Student: The target is a bacterial acylphosphatase: MKKCVHLHIQGLVQGVGFRYFVNKSARQHYLGGWVKNLPDGRVEVMAEGEELELQEFVSAMRKGSRFSTVQNVEVEWLPATNKFNHFQIID

The starting nanobody, numbered sequentially, is: QVQLQESGGGLVQPGGSLRLSCAASGSISSLSYMGWYRQAPGKQRELVAAITSSGYIVYADSVKGRFTISRDNAKNTVYLQMNSLKPEDTAVYYCTAFTEDGIEEYWGQGTQVTVSS

A model of the two together, with the target as the first chain:
């Protein structure tokens, strides 16, 4: 079943290659959507795909990358919109 | 378990308005979003709108600008205000709710909306 997740990620997550890590993980889980830095230092993610792939993706976000520190991941589930063909980093 | 009860469907002329309501009861403390899908005869069920507990909203492109979803968190009730209705909006409208853990989806019985001259 396809779903969507909307994430807000807090911690040492900007300026450390974190959006590249998110993009790579999302593509490995066959997800469409986007990732961007927010002015307040958080990272915002929208990801859409199979529910089980999304659950694994969220788990990867909570662990973070080698050079990041993830303190919190706020997760909101949404219905799939079928508007995303690929995953991208946006500004 | 979560139970969903829709109301507000009916027959309306093109250009008219209807307001749907859906009340959730039961084990409702764990819901991530509530929303509406619709299904016309011979067509696949499609998303109409959804709203999360934090107030984030999505709409299908076909209804954006005409429909407004809102939620009363205290009453666990979602509303769909449908304005400028078209014959293409004729369908059974289903309330849905999805849990915070990402596992369970609940459905109402559906309410018929018919837009006809």
């Amino acid at each position: 079943m396809k779903k969507c997740v909307h994430l807000h990620i807090q911690g040492l997550v900007q300026g450390v290659g974190f959006r590249y890590f998110v993009n790579k993980s999302a593509r490995q889980h066959y997800l469409g959507g986007w990732v961007k830095n927010l002015p307040d230092g958080r990272v915002e993610v929208m990801a859409e795909g199979e529910e089980l792939e999304l659950q694994e993706f969220v788990s990867a976000m909570r662990k973070g990358s080698r050079f990041s520190t993830v303190q919190n991941v706020e997760v909101e589930w949404l219905p799939a919109t079928n508007k995303f063909n690929h995953f991208q980093i946006i500004d | 378990q979560v139970q969903l009860q829709e109301s507000g469907g009916g027959l309306v002329q093109p250009g008219g308005s209807l307001r749907l309501s859906c009340a959730a009861s039961g084990s409702i403390s764990s819901l991530s979003y509530m929303g509406w899908y619709r299904q016309a005869p011979g067509k696949q069920r499609e998303l109409v709108a959804a709203i999360t507990s934090s107030g984030y909203i999505v709409y299908a492109d076909s209804v954006k600008g005409r429909f407004t979803i809102s939620r009363d968190n205290a009453k666990n009730t979602v509303y769909l205000q449908m304005n400028s209705l078209k014959p293409e909006d004729t369908a059974v409208y289903y309330c849905t709710a999805f849990t915070e853990d990402g596992i369970e989806e609940y459905w109402g019985q559906g309410t018929q909306v018919t837009v006809s001259s």

All structures and binding outcomes here are computational predictions, not assay results.

If the Y56→F variant were made, would it lose grip on the target?

Tutor: No, its predicted grip stays about the same, so Y56 remains. In CDR2, either ring rests against target H6, M46 and L78, suggesting the hydroxyl adds little.

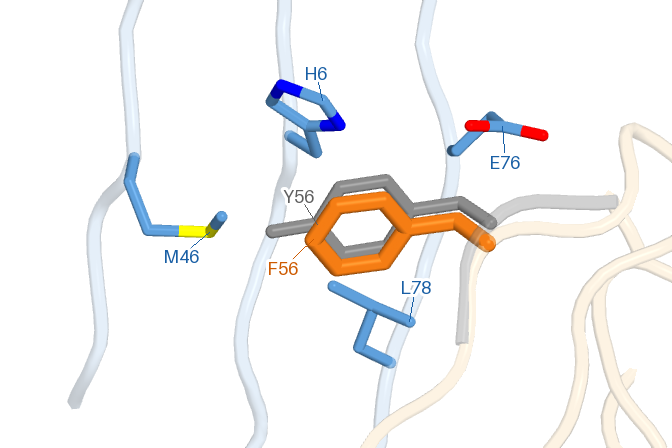
Y56→F beside H6, M46, E76 and L78, with the old side chain gray, the new orange and target residues blue. Each close-up shows one of several predicted models, with close polar atoms joined by dashes; the discussion ignores those that don't recur across predictions.

Student: Does I103→S give the target a stronger predicted partner than the best design so far?

Tutor: No, a computationally equivalent one, so I103 stays. This CDR3 residue's backbone hydrogen bond to target E51 fades to a graze, and binder V58 leaves target P79, apparently at little cost.

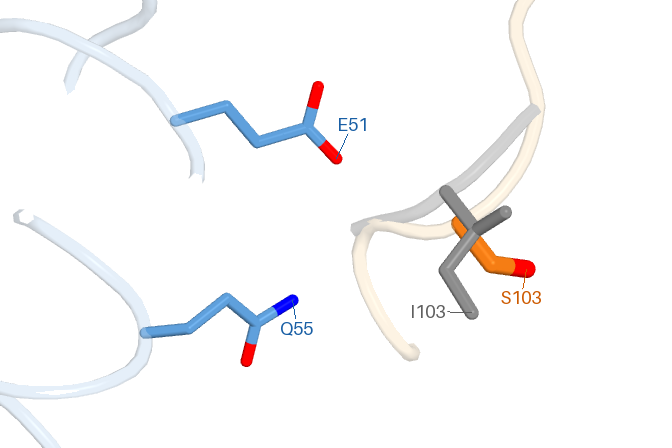
I103→S near target E51 and Q55.

Student: Does S53→Y outperform the best design so far at binding?

Tutor: Yes, it is predicted to, and it carries forward. Both serine and tyrosine only brush target E76 from CDR2, so the contacts don't explain the gain.

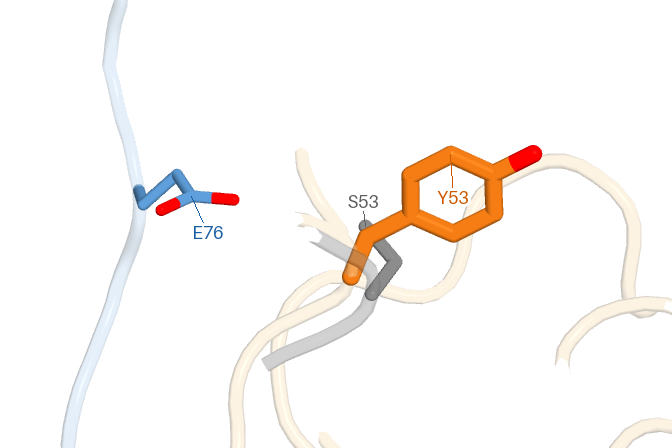
S53→Y near target E76.

Student: What's A50→K likely to do to binding?

Tutor: Likely diminish it sharply. A50 in CDR2 sits against target P79, and with lysine no reliable pose emerges. A long, charged side chain probably cannot fit there.

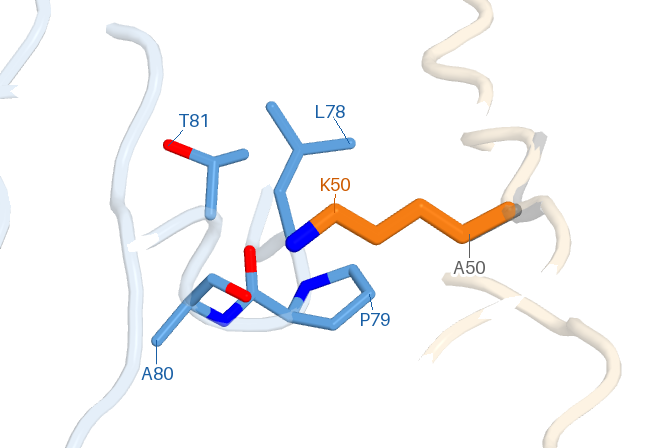
A50→K overlaid on the earlier pose, with target L78, P79, A80 and T81.

Student: What's the effect of Y33→E with T52→R?

Tutor: Negative, and strongly so in the prediction. Y33 in CDR1 hydrogen-bonds to target K3 and lies against W77, L78 and P79. T52 in CDR2 hydrogen-bonds to target E76 and touches L78. The new charges might seem to complement K3 and E76, yet the variant finds no dependable placement. Either edit could be responsible.

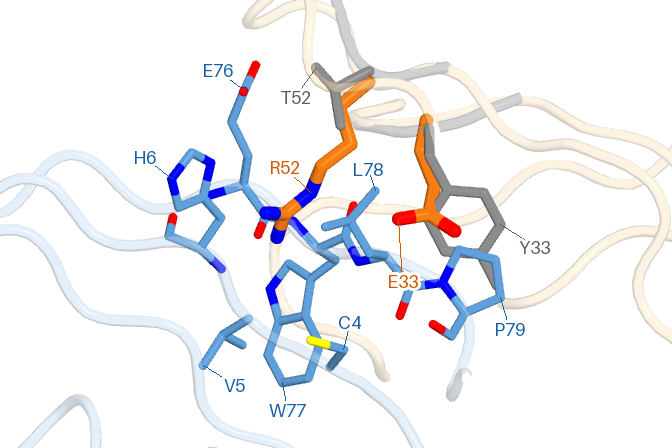
Y33→E and T52→R overlaid on the earlier pose, with target H6 and E76 to P79.

Student: Is Y33→R with D101→K predicted to give tighter binding, and so worth synthesizing?

Tutor: No, it is predicted to bind far worse, and its position on the target is uncertain. Arginine replaces the ring covering target W77 to P79 and could repel K3. D101 in CDR3 bonds to target Q55 through its backbone, but its charge reversal may also matter.

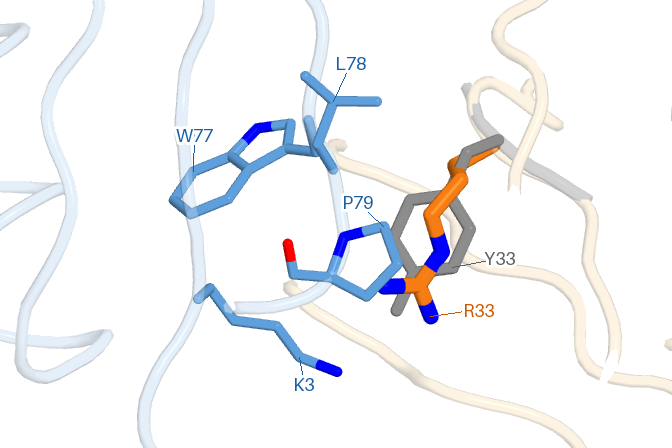
Y33→R overlaid on the earlier pose, with target K3, W77, L78 and P79.

Student: Would a variant with Y33→D, S54→T and G102→P lose grip?

Tutor: Yes, its modelled grip loosens greatly, leaving no convincing pose. Besides losing the Y33 ring, it adds a branch at S54, which hydrogen-bonds to target E76. Proline also constrains CDR3 where G102's backbone bonds to target Q55. Their effects can't be separated.

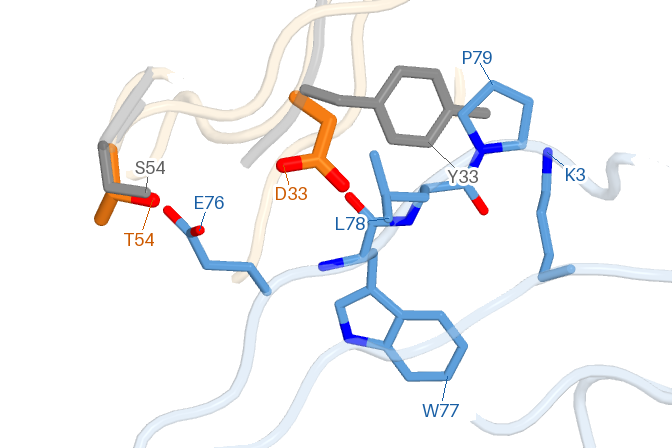
Y33→D and S54→T overlaid on the earlier pose, with target K3 and E76 to P79.

Student: Is F98→Y with G102→Y expected to give the target a stronger partner?

Tutor: No, a weaker one by prediction. Y98 in CDR3 still lies against target K3 and W77 and adds a hydrogen bond to E51. However, binder positions 100, 101 and 102 lose their backbone bonds to target W77 and Q55. The loop may shift, costing more than is gained, even with a new bond from binder Y59 to target K83.

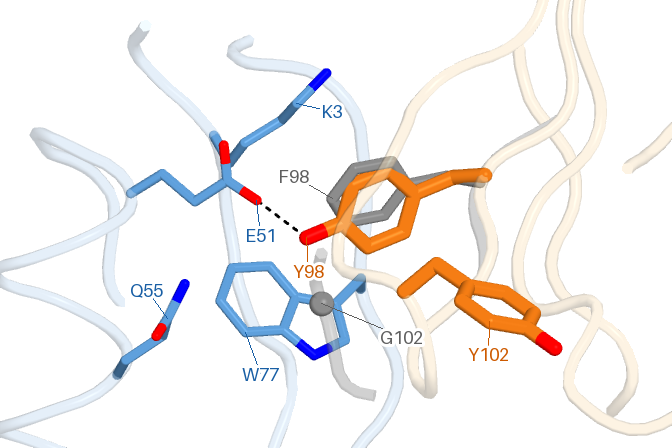
F98→Y and G102→Y with target K3, E51, Q55 and W77.

Student: Does the T52→Y, Y53→K and E100→L variant outperform the best design so far?

Tutor: No, it is computed to underperform badly, without a trustworthy pose. Y53 hardly touches the target, and E100 bonds to target W77 through its backbone. T52 fits closely against target E76 and L78, so crowding there is plausible, though not isolated here.

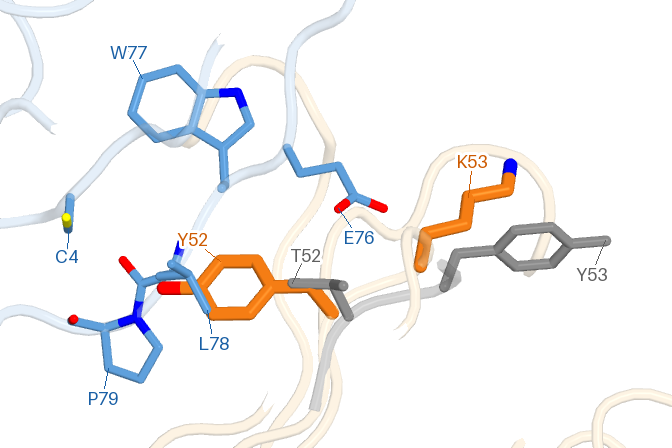
T52→Y and Y53→K overlaid on the earlier pose, with target C4 and E76 to P79.

Student: What are E100→M and I103→V likely to do to binding?

Tutor: Likely enhance it, and both join Y53 in the best design so far. M100 keeps the backbone bond to target W77, while valine, like isoleucine in the preceding design, only skims target E51 and Q55. Shedding a charge near W77 may help, but the contacts offer no clear explanation.

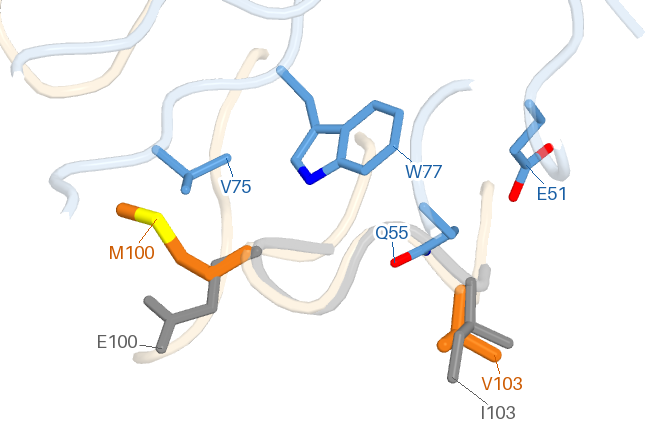
E100→M and I103→V with target E51, Q55, V75 and W77.

Student: What's the effect of Y56→F, F98→G and E105→V together?

Tutor: Positive, by a large predicted margin, so all three carry forward. F56 keeps its contacts with target H6, M46 and L78. G98 gives up the ring against target K3 and W77, and V105 in CDR3 loses the salt bridge to K3. Binder Y33 also loses its bond to K3.

Meanwhile, binder Y37, L47 and V58 gain contact with target P79, T81 and L78, respectively. Trimming CDR3 may let this face settle closer. Y56→F was neutral earlier, which points toward the other edits without singling one out.

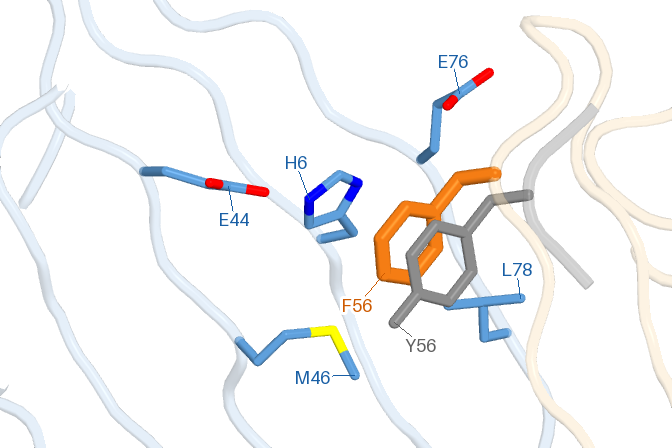
Y56→F with target H6, E44, M46, E76 and L78.

Student: Is T52→D worth synthesizing if I want a variant predicted to bind more tightly?

Tutor: No, it is expected to bind much worse, with no credible docking. Threonine offers target E76 a hydroxyl and L78 a nonpolar contact. Aspartate instead brings a negative charge that probably repels E76.

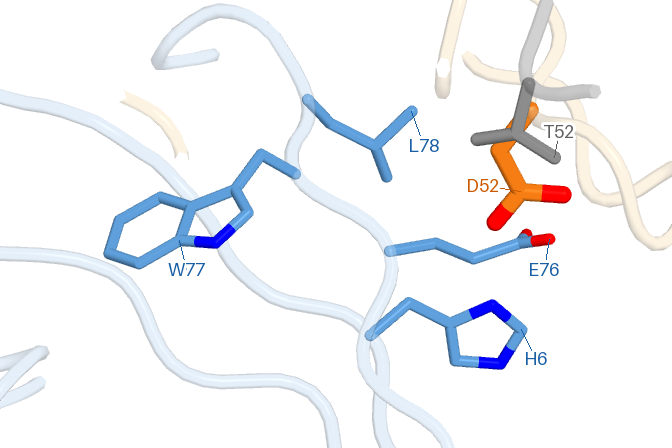
T52→D with target H6, E76, W77 and L78.

Student: Would the F56→L variant lose grip?

Tutor: Yes, its predicted grip loosens. Leucine touches target H6 and L78 but misses M46, while binder L47 and V58 lose their contacts with target T81 and L78. A broad ring seems to cover this patch better.

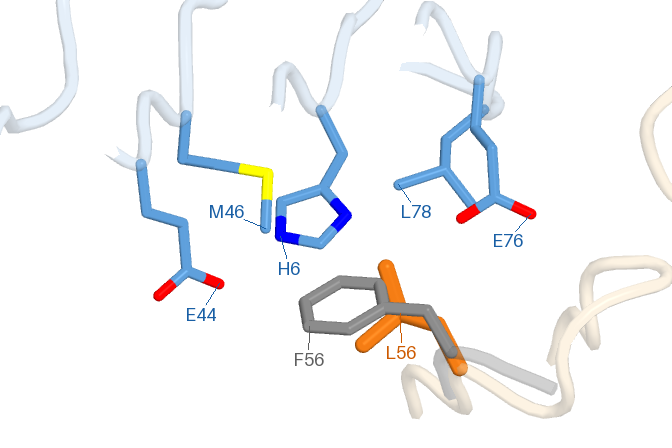
F56→L with target H6, E44, M46, E76 and L78.

Student: Does T52→Y alone give the target a stronger predicted partner?

Tutor: No, a far weaker one in the model, with no settled pose. This edit is enough by itself to disrupt the predicted complex, probably because the ring overfills threonine's place beside target E76 and L78.

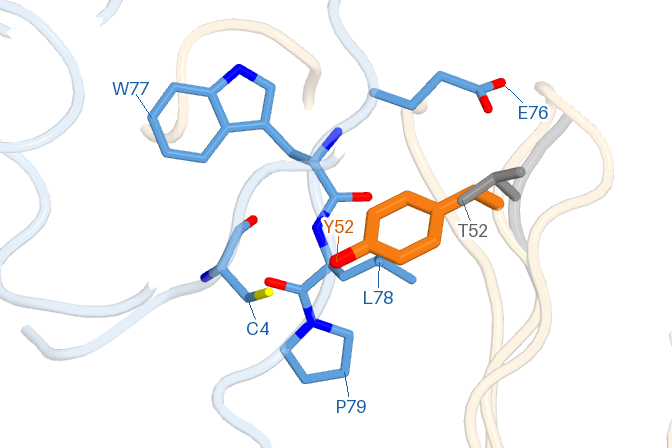
T52→Y overlaid on the earlier pose, with target C4 and E76 to P79.

Student: Does the S32→V, S54→G and D101→S variant outperform the best design so far?

Tutor: No, it is predicted to fall far short and cannot be placed reliably. It removes the hydroxyls of S32 in CDR1, which bonds to target W77's backbone, and S54, which bonds to target E76. Those losses could explain it, though changing D101, whose backbone bonds to target Q55, may contribute.

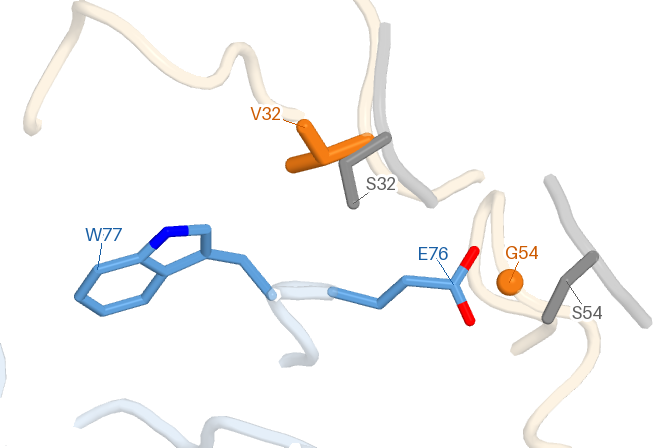
S32→V and S54→G overlaid on the earlier pose, with target E76 and W77.

Student: What are T52→Y and M100→F likely to do together?

Tutor: Likely diminish binding severely. The nanobody adopts a different pose. Y52 leaves target E76 and L78, bonding to the backbone of G11, V13 and Q14 and touching L12 and G41. F100 loses the bond to target W77 and just grazes R19. This fits tyrosine being too large for the original site.

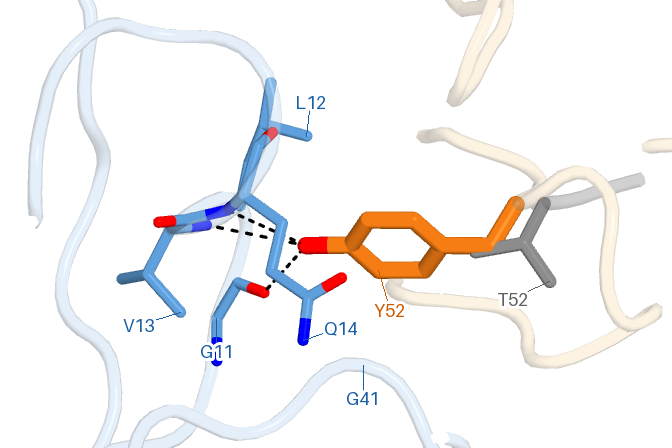
T52→Y with the old binder overlaid on the new pose, near target G11 to Q14 and G41.

Student: What's the effect of T52→S, F56→R and V103→R?

Tutor: Negative, with a large predicted loss. S52 keeps the bond to target E76 but loses L78. R56 keeps the ring's partners, adding a hydrogen bond to target H6 and a salt bridge to E44. R103 loses valine's backbone bond to target K3, and binder L47 and V58 slip off target T81 and L78. The new polar contacts apparently don't compensate, though no single edit can be blamed.

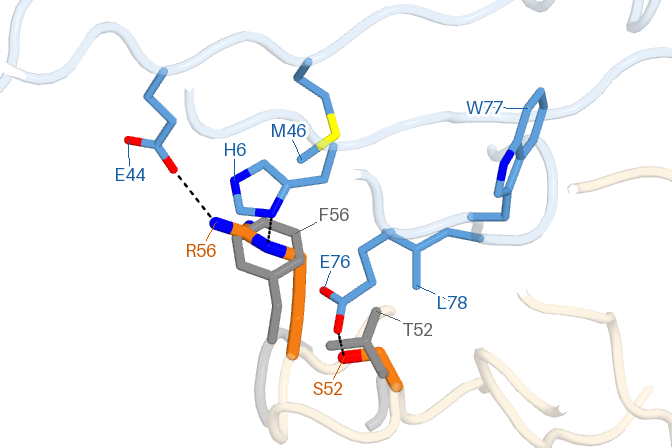
T52→S and F56→R with target H6, E44, M46 and E76 to L78.

Student: Which design is best overall?

Tutor: The one with S53→Y, Y56→F, F98→G, E100→M, I103→V and E105→V, predicted to bind far better than the start, with a confidently modelled interface: QVQLQESGGGLVQPGGSLRLSCAASGSISSLSYMGWYRQAPGKQRELVAAITYSGFIVYADSVKGRFTISRDNAKNTVYLQMNSLKPEDTAVYYCTAGTMDGVEVYWGQGTQVTVSS

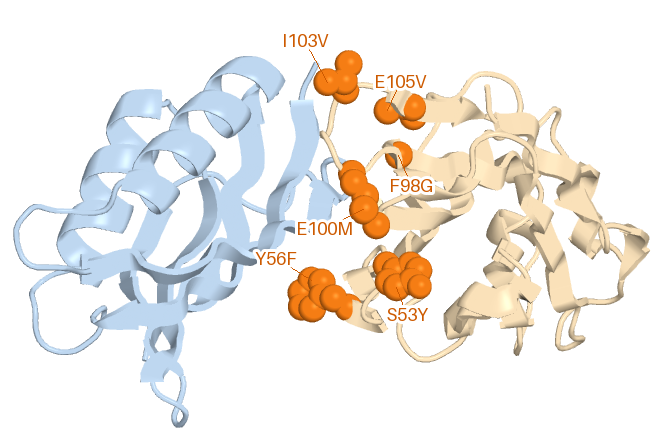
The final complex, with the target pale blue, the binder pale orange and changed side chains as orange spheres.

Student: What does this target want from a binder?

Tutor: The predictions favor close coverage of target E76 to T81. Binder Y33, Y37, L47, a small A50 and V58 supply largely nonpolar contacts there, and an aromatic ring at 56 spans target H6, M46 and L78. Target E76 suits the small hydroxyl-bearing T52 and S54, while binder S32 bonds to W77's backbone. Binder Y59 and D61 engage target K83.

In CDR3, they favor backbone bonds to target K3, Q55 and W77, and the ring at 98 and salt bridge at 105 appear dispensable. They disfavor lysine at 50, aspartate or tyrosine at 52, and leucine at 56. Charges at 33 also look risky, although they appear only alongside other edits.